A phenylalanine on a helix, with acidic residues on either side of it, was the most distinctive feature of this site. The target was a DUF4032 domain-containing protein from a Spirochaetaceae bacterium, possibly just one domain of it, and the binder was a nanobody. Every effect reported here rests on how a structure prediction model rated the interface, so structures and outcomes alike were computed rather than measured.

Target sequence: MNTVVEKIDAARTLSKMFAAEHLGFSRPDGWTLLAEHVDVHKYWLSRELDLNVSWDEAVFSWYETVMVPIKRVVDSWEFRSAFPRQSNGDLYLAVSDHWHYLKERNPAVAPEDAARSFVTHFGHGVARWFSRFLLP

Starting nanobody: QVQLQESGGGLVQPGGSLRLSCAASGSFFDVEVIGWYRQPPGKQREWVATINNEEGELYADSVKGRFAISRDNAKNTVYLQMNDLKPEDTAVYYCNAQDSGKFSWGQGTQVTVSS

Predicted structure:
Amino acid sequence: MNTVVEKIDAARTLSKMFAAEHLGFSRPDGWTLLAEHVDVHKYWLSRELDLNVSWDEAVFSWYETVMVPIKRVVDSWEFRSAFPRQSNGDLYLAVSDHWHYLKERNPAVAPEDAARSFVTHFGHGVARWFSRFLLP
Amino acid sequence: QVQLQESGGGLVQPGGSLRLSCAASGSFFDVEVIGWYRQPPGKQREWVATINNEEGELYADSVKGRFAISRDNAKNTVYLQMNDLKPEDTAVYYCNAQDSGKFSWGQGTQVTVSS
């Protein structure tokens, strides 16, 4: 459910979950945007399960099945070298958007694969070049 | 992909207990989220409880304090301990595994709570 009050509460909940990680966003609405990605997951999960998924269940599923896999790649030395100026929060949002884009063409794309594809398409410098030729 | 099989359902009197098992073929180290769901007679399937790889547990309000979810990775099995059962807990219970956006459902086990 996506009322203004629920969105503010959702963003606040997420900022508390990630407080120790000090995620940065270039936009002041970064936490709200992240919460919207959870809402997209909630909608998809509700359809897959054929039931109305609660917000708490959606956050639990999203964190474990989407964010953790993306985080594993975004936090790698290779990824960081490709995006030295971008905050981790912005990178998570961008990779998640890229993942949804790729899934429109191939539903089997995993979040980790989308993160690696992101380096290939949008990375900078020599690291991006080597990612393109060194990946099978 | 994980294949799931539920067991442990049956007929029980109100106030009784049952322990459901969800056995998985394959390794649990790839399975990130396992949940229990139930479908009461004539109703939509509803969420019951969920467990992750890191001892995180989440429960629907209707079962908090009565049900406990747990996992035993050595046996590739997730359990649902159901205590203080009520007639409204009557349902087919299903387990579900989520693994990087992929889903596996079990076949279900019937739980009937009747005096």

Residues are numbered sequentially along each chain, not by an antibody scheme. In the starting model, the binder's CDR2 lay against that phenylalanine, target Phe60, and CDR1 met target Glu64 and Thr65. CDR3 and the framework covered a patch around target Leu49 and Leu51, while binder Tyr37 hydrogen-bonded to target Glu57. The starting nanobody served as the first lead.

## Position 96

The first variant changed binder asparagine 96 to tyrosine, at a CDR3 position that only grazed target Leu49. With this substitution, the binder was predicted to bind less strongly than the current lead. The model could not place it reliably, so there were no new contacts to read. A ring might have seemed a good partner for leucine, but the position may not have suited anything so large.

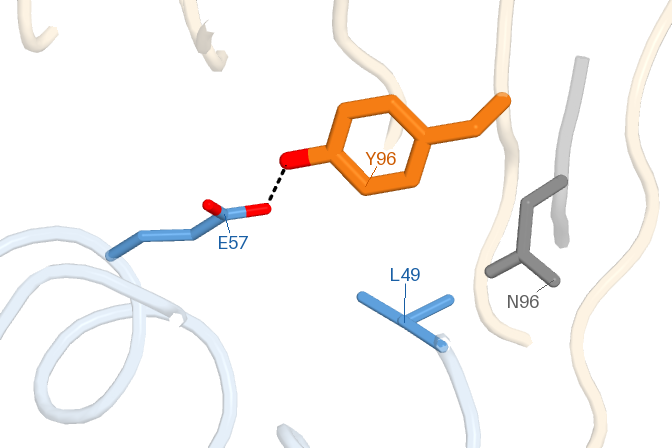
Binder asparagine 96 to tyrosine near target Leu49 and Glu57, with the old side chain in gray, the new one in orange and target residues in blue. Only one of the repeated predictions is pictured each time, with dashes for its possible hydrogen bonds; the text follows the consensus of the predictions, so the two can differ.

## Position 51

Binder isoleucine 51 to leucine altered a CDR2 residue in marginal contact with target Phe60. The substitution reduced predicted binding and left the pose uncertain. So faint a contact hardly explained the loss. This residue usually points into a nanobody's core, and its shape may have helped support the loop.

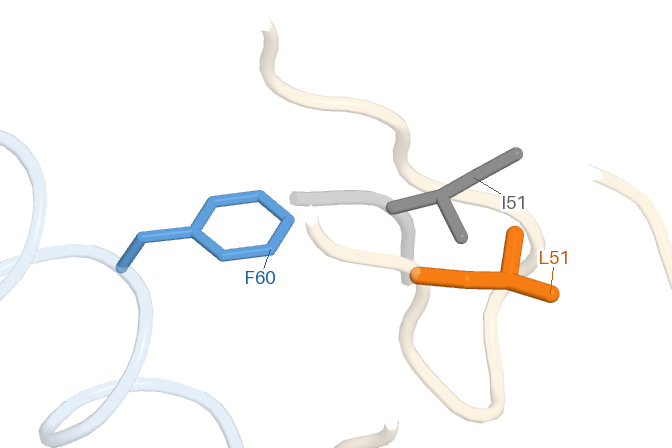
Binder isoleucine 51 to leucine, with target Phe60.

## Positions 52 and 56

This variant combined binder asparagine 52 to leucine with glycine 56 to glutamate, both in CDR2. Asn52 had packed against target Phe60 and Glu64 and hydrogen-bonded to the latter, whereas Gly56 had just brushed Phe60.

The pair was computed to bind less tightly than the current lead, with no dependable pose. Leucine could not supply the side-chain hydrogen bond, and glutamate brought negative charge toward an acidic surface. Either could have been responsible.

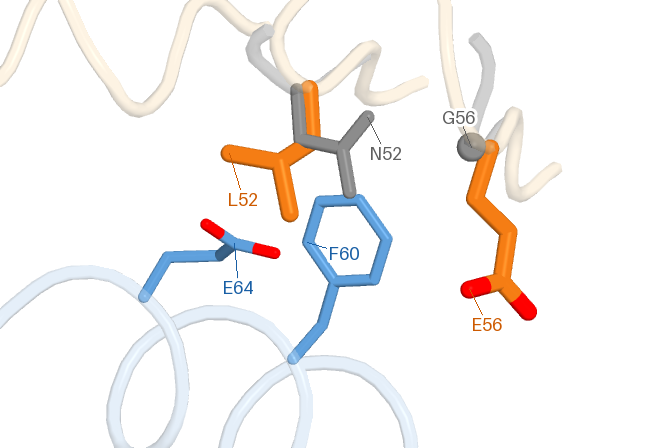
Binder asparagine 52 to leucine and glycine 56 to glutamate, laid onto the earlier design's pose, with target Phe60 and Glu64.

## Positions 51 and 52

Binder isoleucine 51 to methionine was paired with asparagine 52 to arginine, replacing a light contact with target Phe60 and the hydrogen-bonding partner of target Glu64. The variant was expected to be less able to bind, and its placement was unresolved. Arginine complemented glutamate in charge, but may have been too long for a position already against the helix. The methionine's share could not be separated.

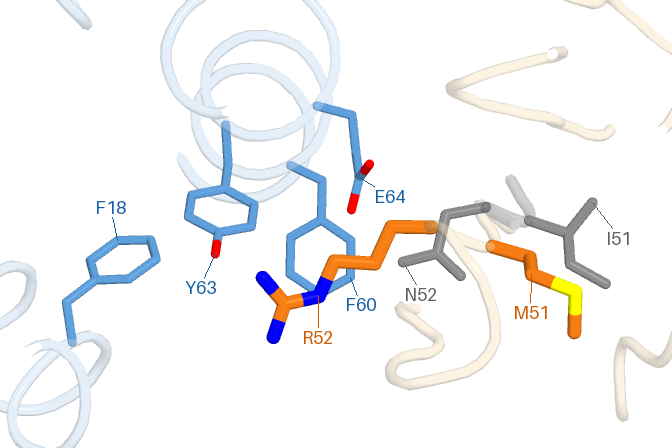
Binder asparagine 52 to arginine and isoleucine 51 to methionine, with target Phe18, Phe60, Tyr63 and Glu64.

## Position 58

In CDR2, binder leucine 58 to tryptophan replaced a side chain resting on target Asp56 and Phe60. Afterward, the binder was modelled as holding on more loosely than the current lead. No convincing pose emerged. The indole was plausibly too bulky to fit beside the target's phenyl ring.

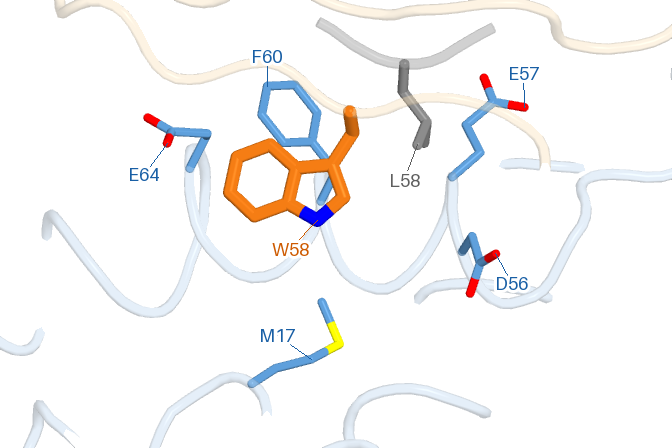
Binder leucine 58 to tryptophan, with target Met17, Asp56, Glu57, Phe60 and Glu64.

## Position 52

Binder asparagine 52 to threonine changed only the residue that lay against target Phe60 and hydrogen-bonded to Glu64. The prediction was for weaker binding, without a trustworthy pose. Threonine could still donate a hydrogen bond, so polarity alone apparently did not suffice. Its branch close to the backbone may have crowded the contact or misdirected the hydroxyl.

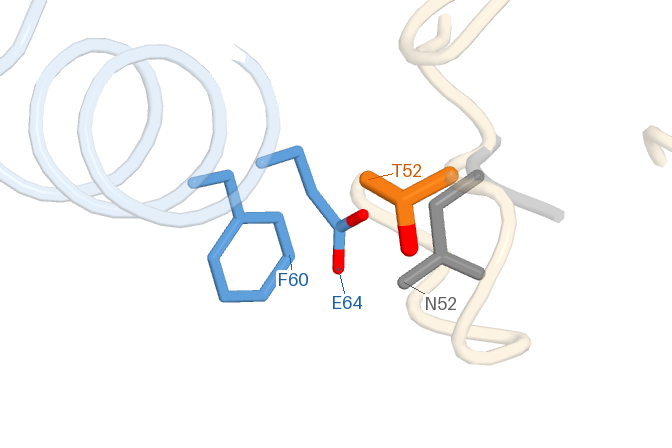
Binder asparagine 52 to threonine, with target Phe60 and Glu64.

## Positions 96 and 101

Binder asparagine 96 to aspartate came with glycine 101 to aspartate, both in CDR3. Asn96 had skimmed target Leu49, and Gly101 had lightly met target Trp44 and Thr65.

Together they lowered computed binding, and the model did not settle on a pose. Extra carboxylates may have been repelled by the acidic site, or losing glycine may have strained the loop. Neither substitution was tested alone.

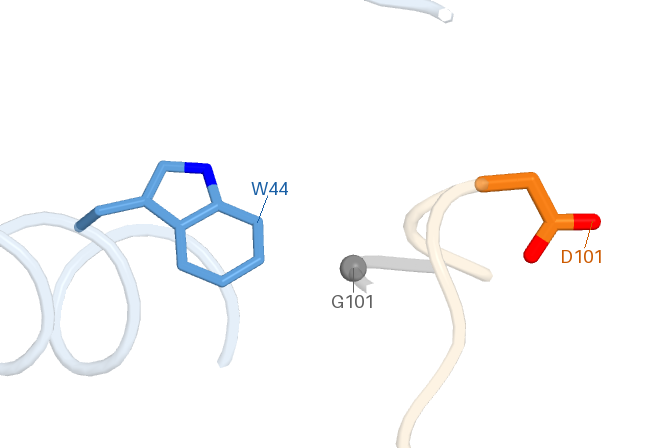
Binder glycine 101 to aspartate, with the variant laid onto the earlier design's pose, beside target Trp44.

## Position 56

Binder glycine 56 to asparagine added a side chain where there had been only a glancing contact with target Phe60. This variant was predicted to bind about as tightly as the current lead, which stayed in place. Asn56 did pack against Phe60. There seemed to be room here for a side chain, although that extra packing brought no clear benefit.

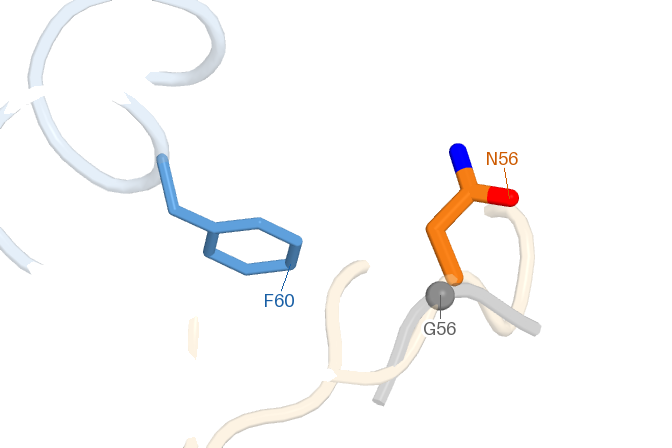
Binder glycine 56 to asparagine, with target Phe60.

## Position 32

In CDR1, binder glutamate 32 to glutamine changed a residue lying against target Glu64 and Thr65. The variant was predicted to be far better able to bind, and it became the current lead.

Gln32 kept the packing on Thr65 and formed a hydrogen bond to the backbone of Glu64. The two side chains were nearly the same shape, which pointed to chemistry as the cause. The amide probably relieved repulsion between neighboring carboxylates, and it also supplied a donor that glutamate lacked.

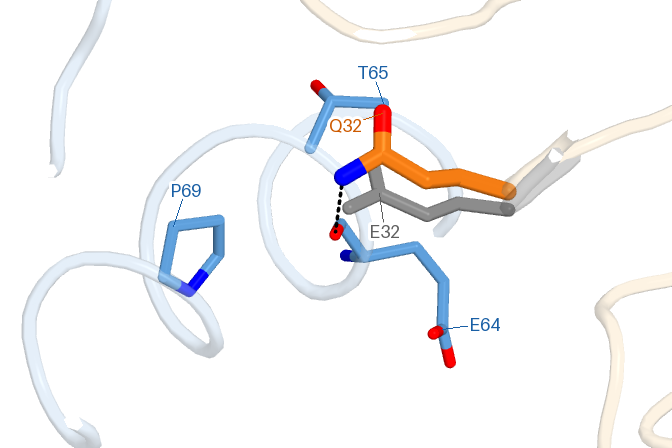
Binder glutamate 32 to glutamine, with target Glu64, Thr65 and Pro69.

## Positions 58 and 103

On the Gln32 background, binder leucine 58 to proline was combined with phenylalanine 103 to methionine. Leu58 had contacted target Asp56 and Phe60, while Phe103 in CDR3 had nestled against target Trp44, Leu45, Glu48 and Leu49.

The modelled binder held on far more loosely than the current lead and had no reliable pose. Proline may have distorted the strand leaving CDR2, and flexible methionine may have been a poor replacement for a flat ring on a largely hydrophobic patch. The pairing left the cause open.

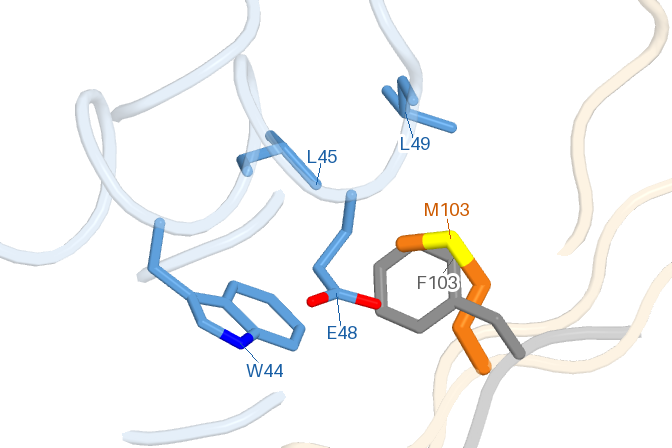
Binder phenylalanine 103 to methionine, with target Trp44, Leu45, Glu48 and Leu49.

## Positions 52 and 57

Binder asparagine 52 to phenylalanine was made alongside binder glutamate 57 to glutamine. Asn52 still touched target Phe60 and hydrogen-bonded to Glu64, while the binder's Glu57 scarcely reached Phe60.

Binding was expected to be much weaker than for the current lead, and the pose was in doubt. Phenylalanine added bulk and removed a donor, which could have outweighed any benefit from shedding a negative charge. The effect of the glutamine itself remained unknown.

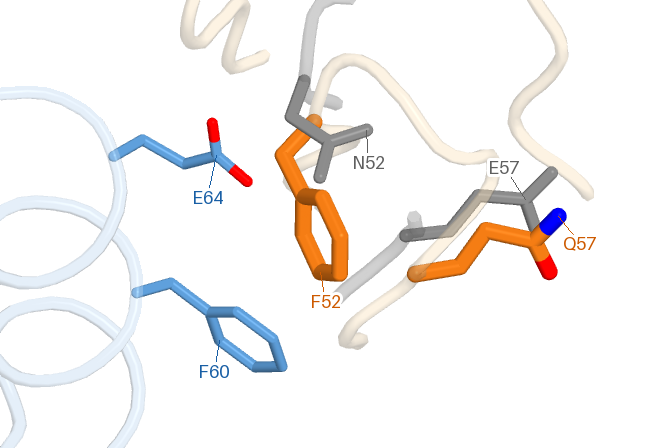
Binder asparagine 52 to phenylalanine and glutamate 57 to glutamine, with target Phe60 and Glu64.

## Positions 52 and 56

This variant carried binder asparagine 52 to serine and glycine 56 to arginine. The asparagine had bridged target Phe60 and Glu64, hydrogen-bonding to the glutamate, and the glycine had sat at the edge of Phe60. The substitutions boosted predicted binding, and both were carried into the new lead along with Gln32.

Ser52 preserved the packing and the hydrogen bond, perhaps because it was small and unbranched where threonine was not. Arg56 lay along target Phe60 and Tyr63 and formed a salt bridge with Glu64. Its long chain and flat, charged tip seemed well suited to aromatic rings beside an acid, though the gain belonged to the pair. Binder Gln32 meanwhile lost its backbone hydrogen bond, so the improved design did not depend on that bond.

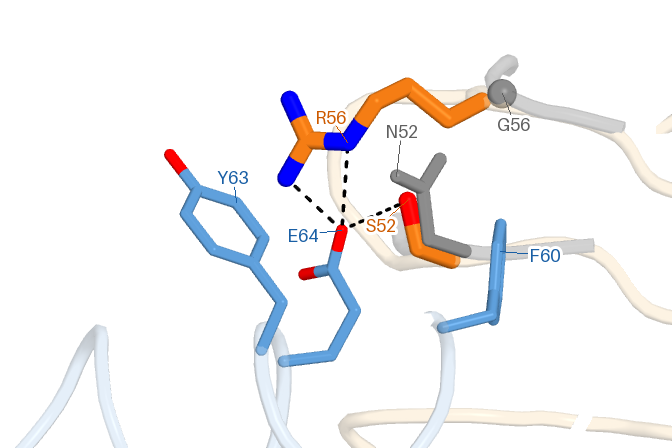
Binder asparagine 52 to serine and glycine 56 to arginine, with target Phe60, Tyr63 and Glu64.

## Positions 33 and 52

Binder valine 33 to arginine, in CDR1, was combined with serine 52 to arginine. Both old residues had packed against target Phe60 and Glu64, and the serine had also hydrogen-bonded to Glu64.

The variant was computed to bind far less tightly than the current lead and could not be placed with confidence. Long side chains probably overcrowded these close-fitting positions, although neither was isolated. An acidic site evidently did not reward positive charge just anywhere.

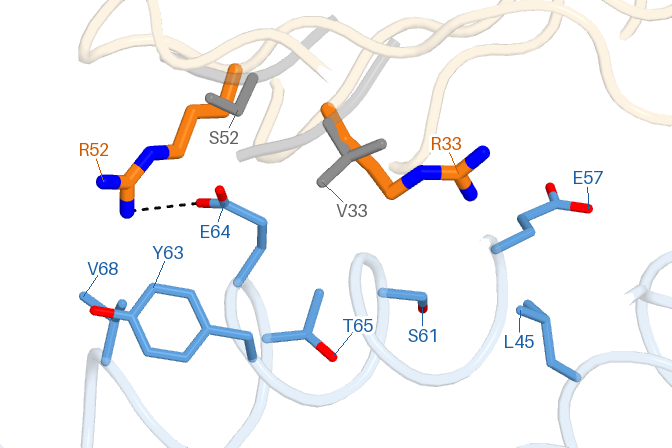
Binder serine 52 to arginine and valine 33 to arginine, with target Leu45, Glu57, Ser61, Tyr63, Glu64, Thr65 and Val68.

## Position 56

Binder arginine 56 to tyrosine replaced the residue that spanned target Phe60 and Tyr63 and paired with Glu64. The variant was predicted to be less able to bind than the current lead, so arginine stayed.

Tyr56 still packed on Phe60, but the Tyr63 contact and the salt bridge were gone. As with asparagine here, touching Phe60 appeared to offer little by itself. This comparison suggested that arginine's reach and charge were what mattered.

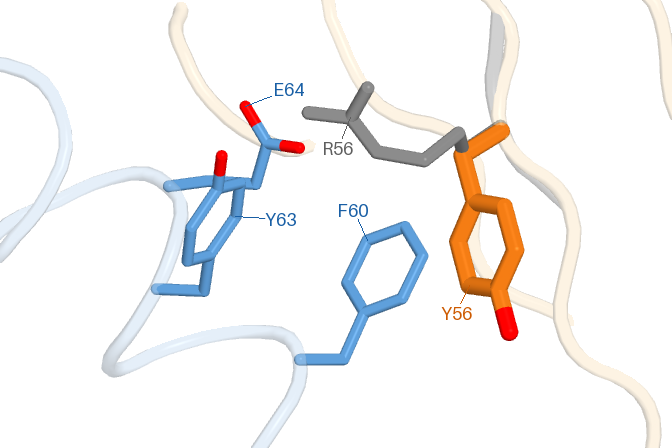
Binder arginine 56 to tyrosine, with target Phe60, Tyr63 and Glu64.

## Position 58

Binder leucine 58 to alanine shortened the side chain that lay on target Asp56 and Phe60. In the model, the binder then held on more tightly than the current lead, and the substitution was kept.

Ala58 retained the Phe60 contact and no longer packed on Asp56. Elsewhere, binder Val33 gained contact with target Thr65, binder Ser52 came off Phe60, and the framework's Asp61 drew near the like-charged target Asp56. These mixed changes did not clearly explain the gain. A smaller residue may have let the nanobody settle more comfortably, consistent with the loss seen for tryptophan.

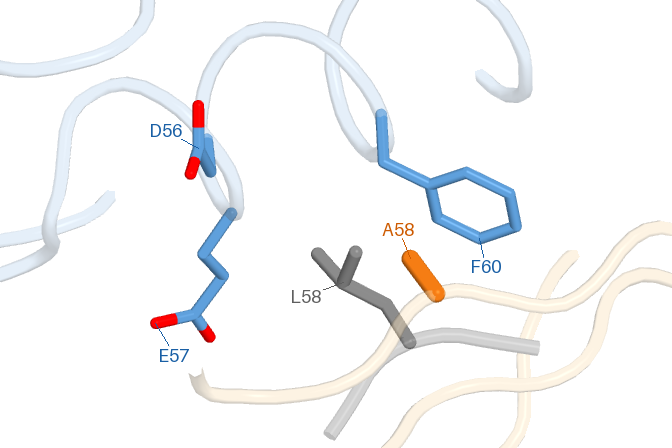
Binder leucine 58 to alanine, with target Asp56, Glu57 and Phe60.

## What the predictions favored

The best design carried Gln32, Ser52, Arg56 and Ala58. It was predicted to bind far better than the starting nanobody, though confidence in its interface was only moderate.

Final nanobody: QVQLQESGGGLVQPGGSLRLSCAASGSFFDVQVIGWYRQPPGKQREWVATISNEEREAYADSVKGRFAISRDNAKNTVYLQMNDLKPEDTAVYYCNAQDSGKFSWGQGTQVTVSS

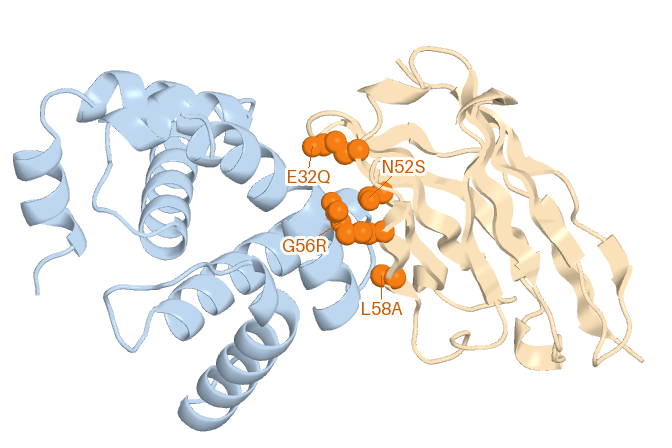
The whole final complex, with the target in pale blue, the binder in pale orange and the side chains that differ from the start as orange spheres.

Around target Phe60, Glu64 and Thr65, the predictions favored a neutral amide at binder position 32, a small, unbranched hydrogen-bond donor at 52, a long, positively charged side chain at 56 and a small one at 58. Binder Val33 and Thr50 supplied compact packing against the same helix.

The rest of the modelled interface was largely hydrophobic. Binder Phe103 covered target Trp44, Leu45, Glu48 and Leu49, while framework Tyr37, Arg45, Trp47 and Trp105 together met target Leu49, Leu51 and Glu57, with Tyr37 hydrogen-bonding to that glutamate. These contacts persisted, but none was tested alone.

The predictions argued against an acid at binder position 32, threonine at 52, tyrosine in place of Arg56, leucine at 51, and large rings at 58 or 96. Paired substitutions gave weaker grounds for avoiding bulk at 33 and 52, proline at 58, loss of the ring at 103, and added acids facing the site. Overall, they favored small side chains close to the Phe60 helix, with positive charge reaching Glu64 from position 56, where there was room for it.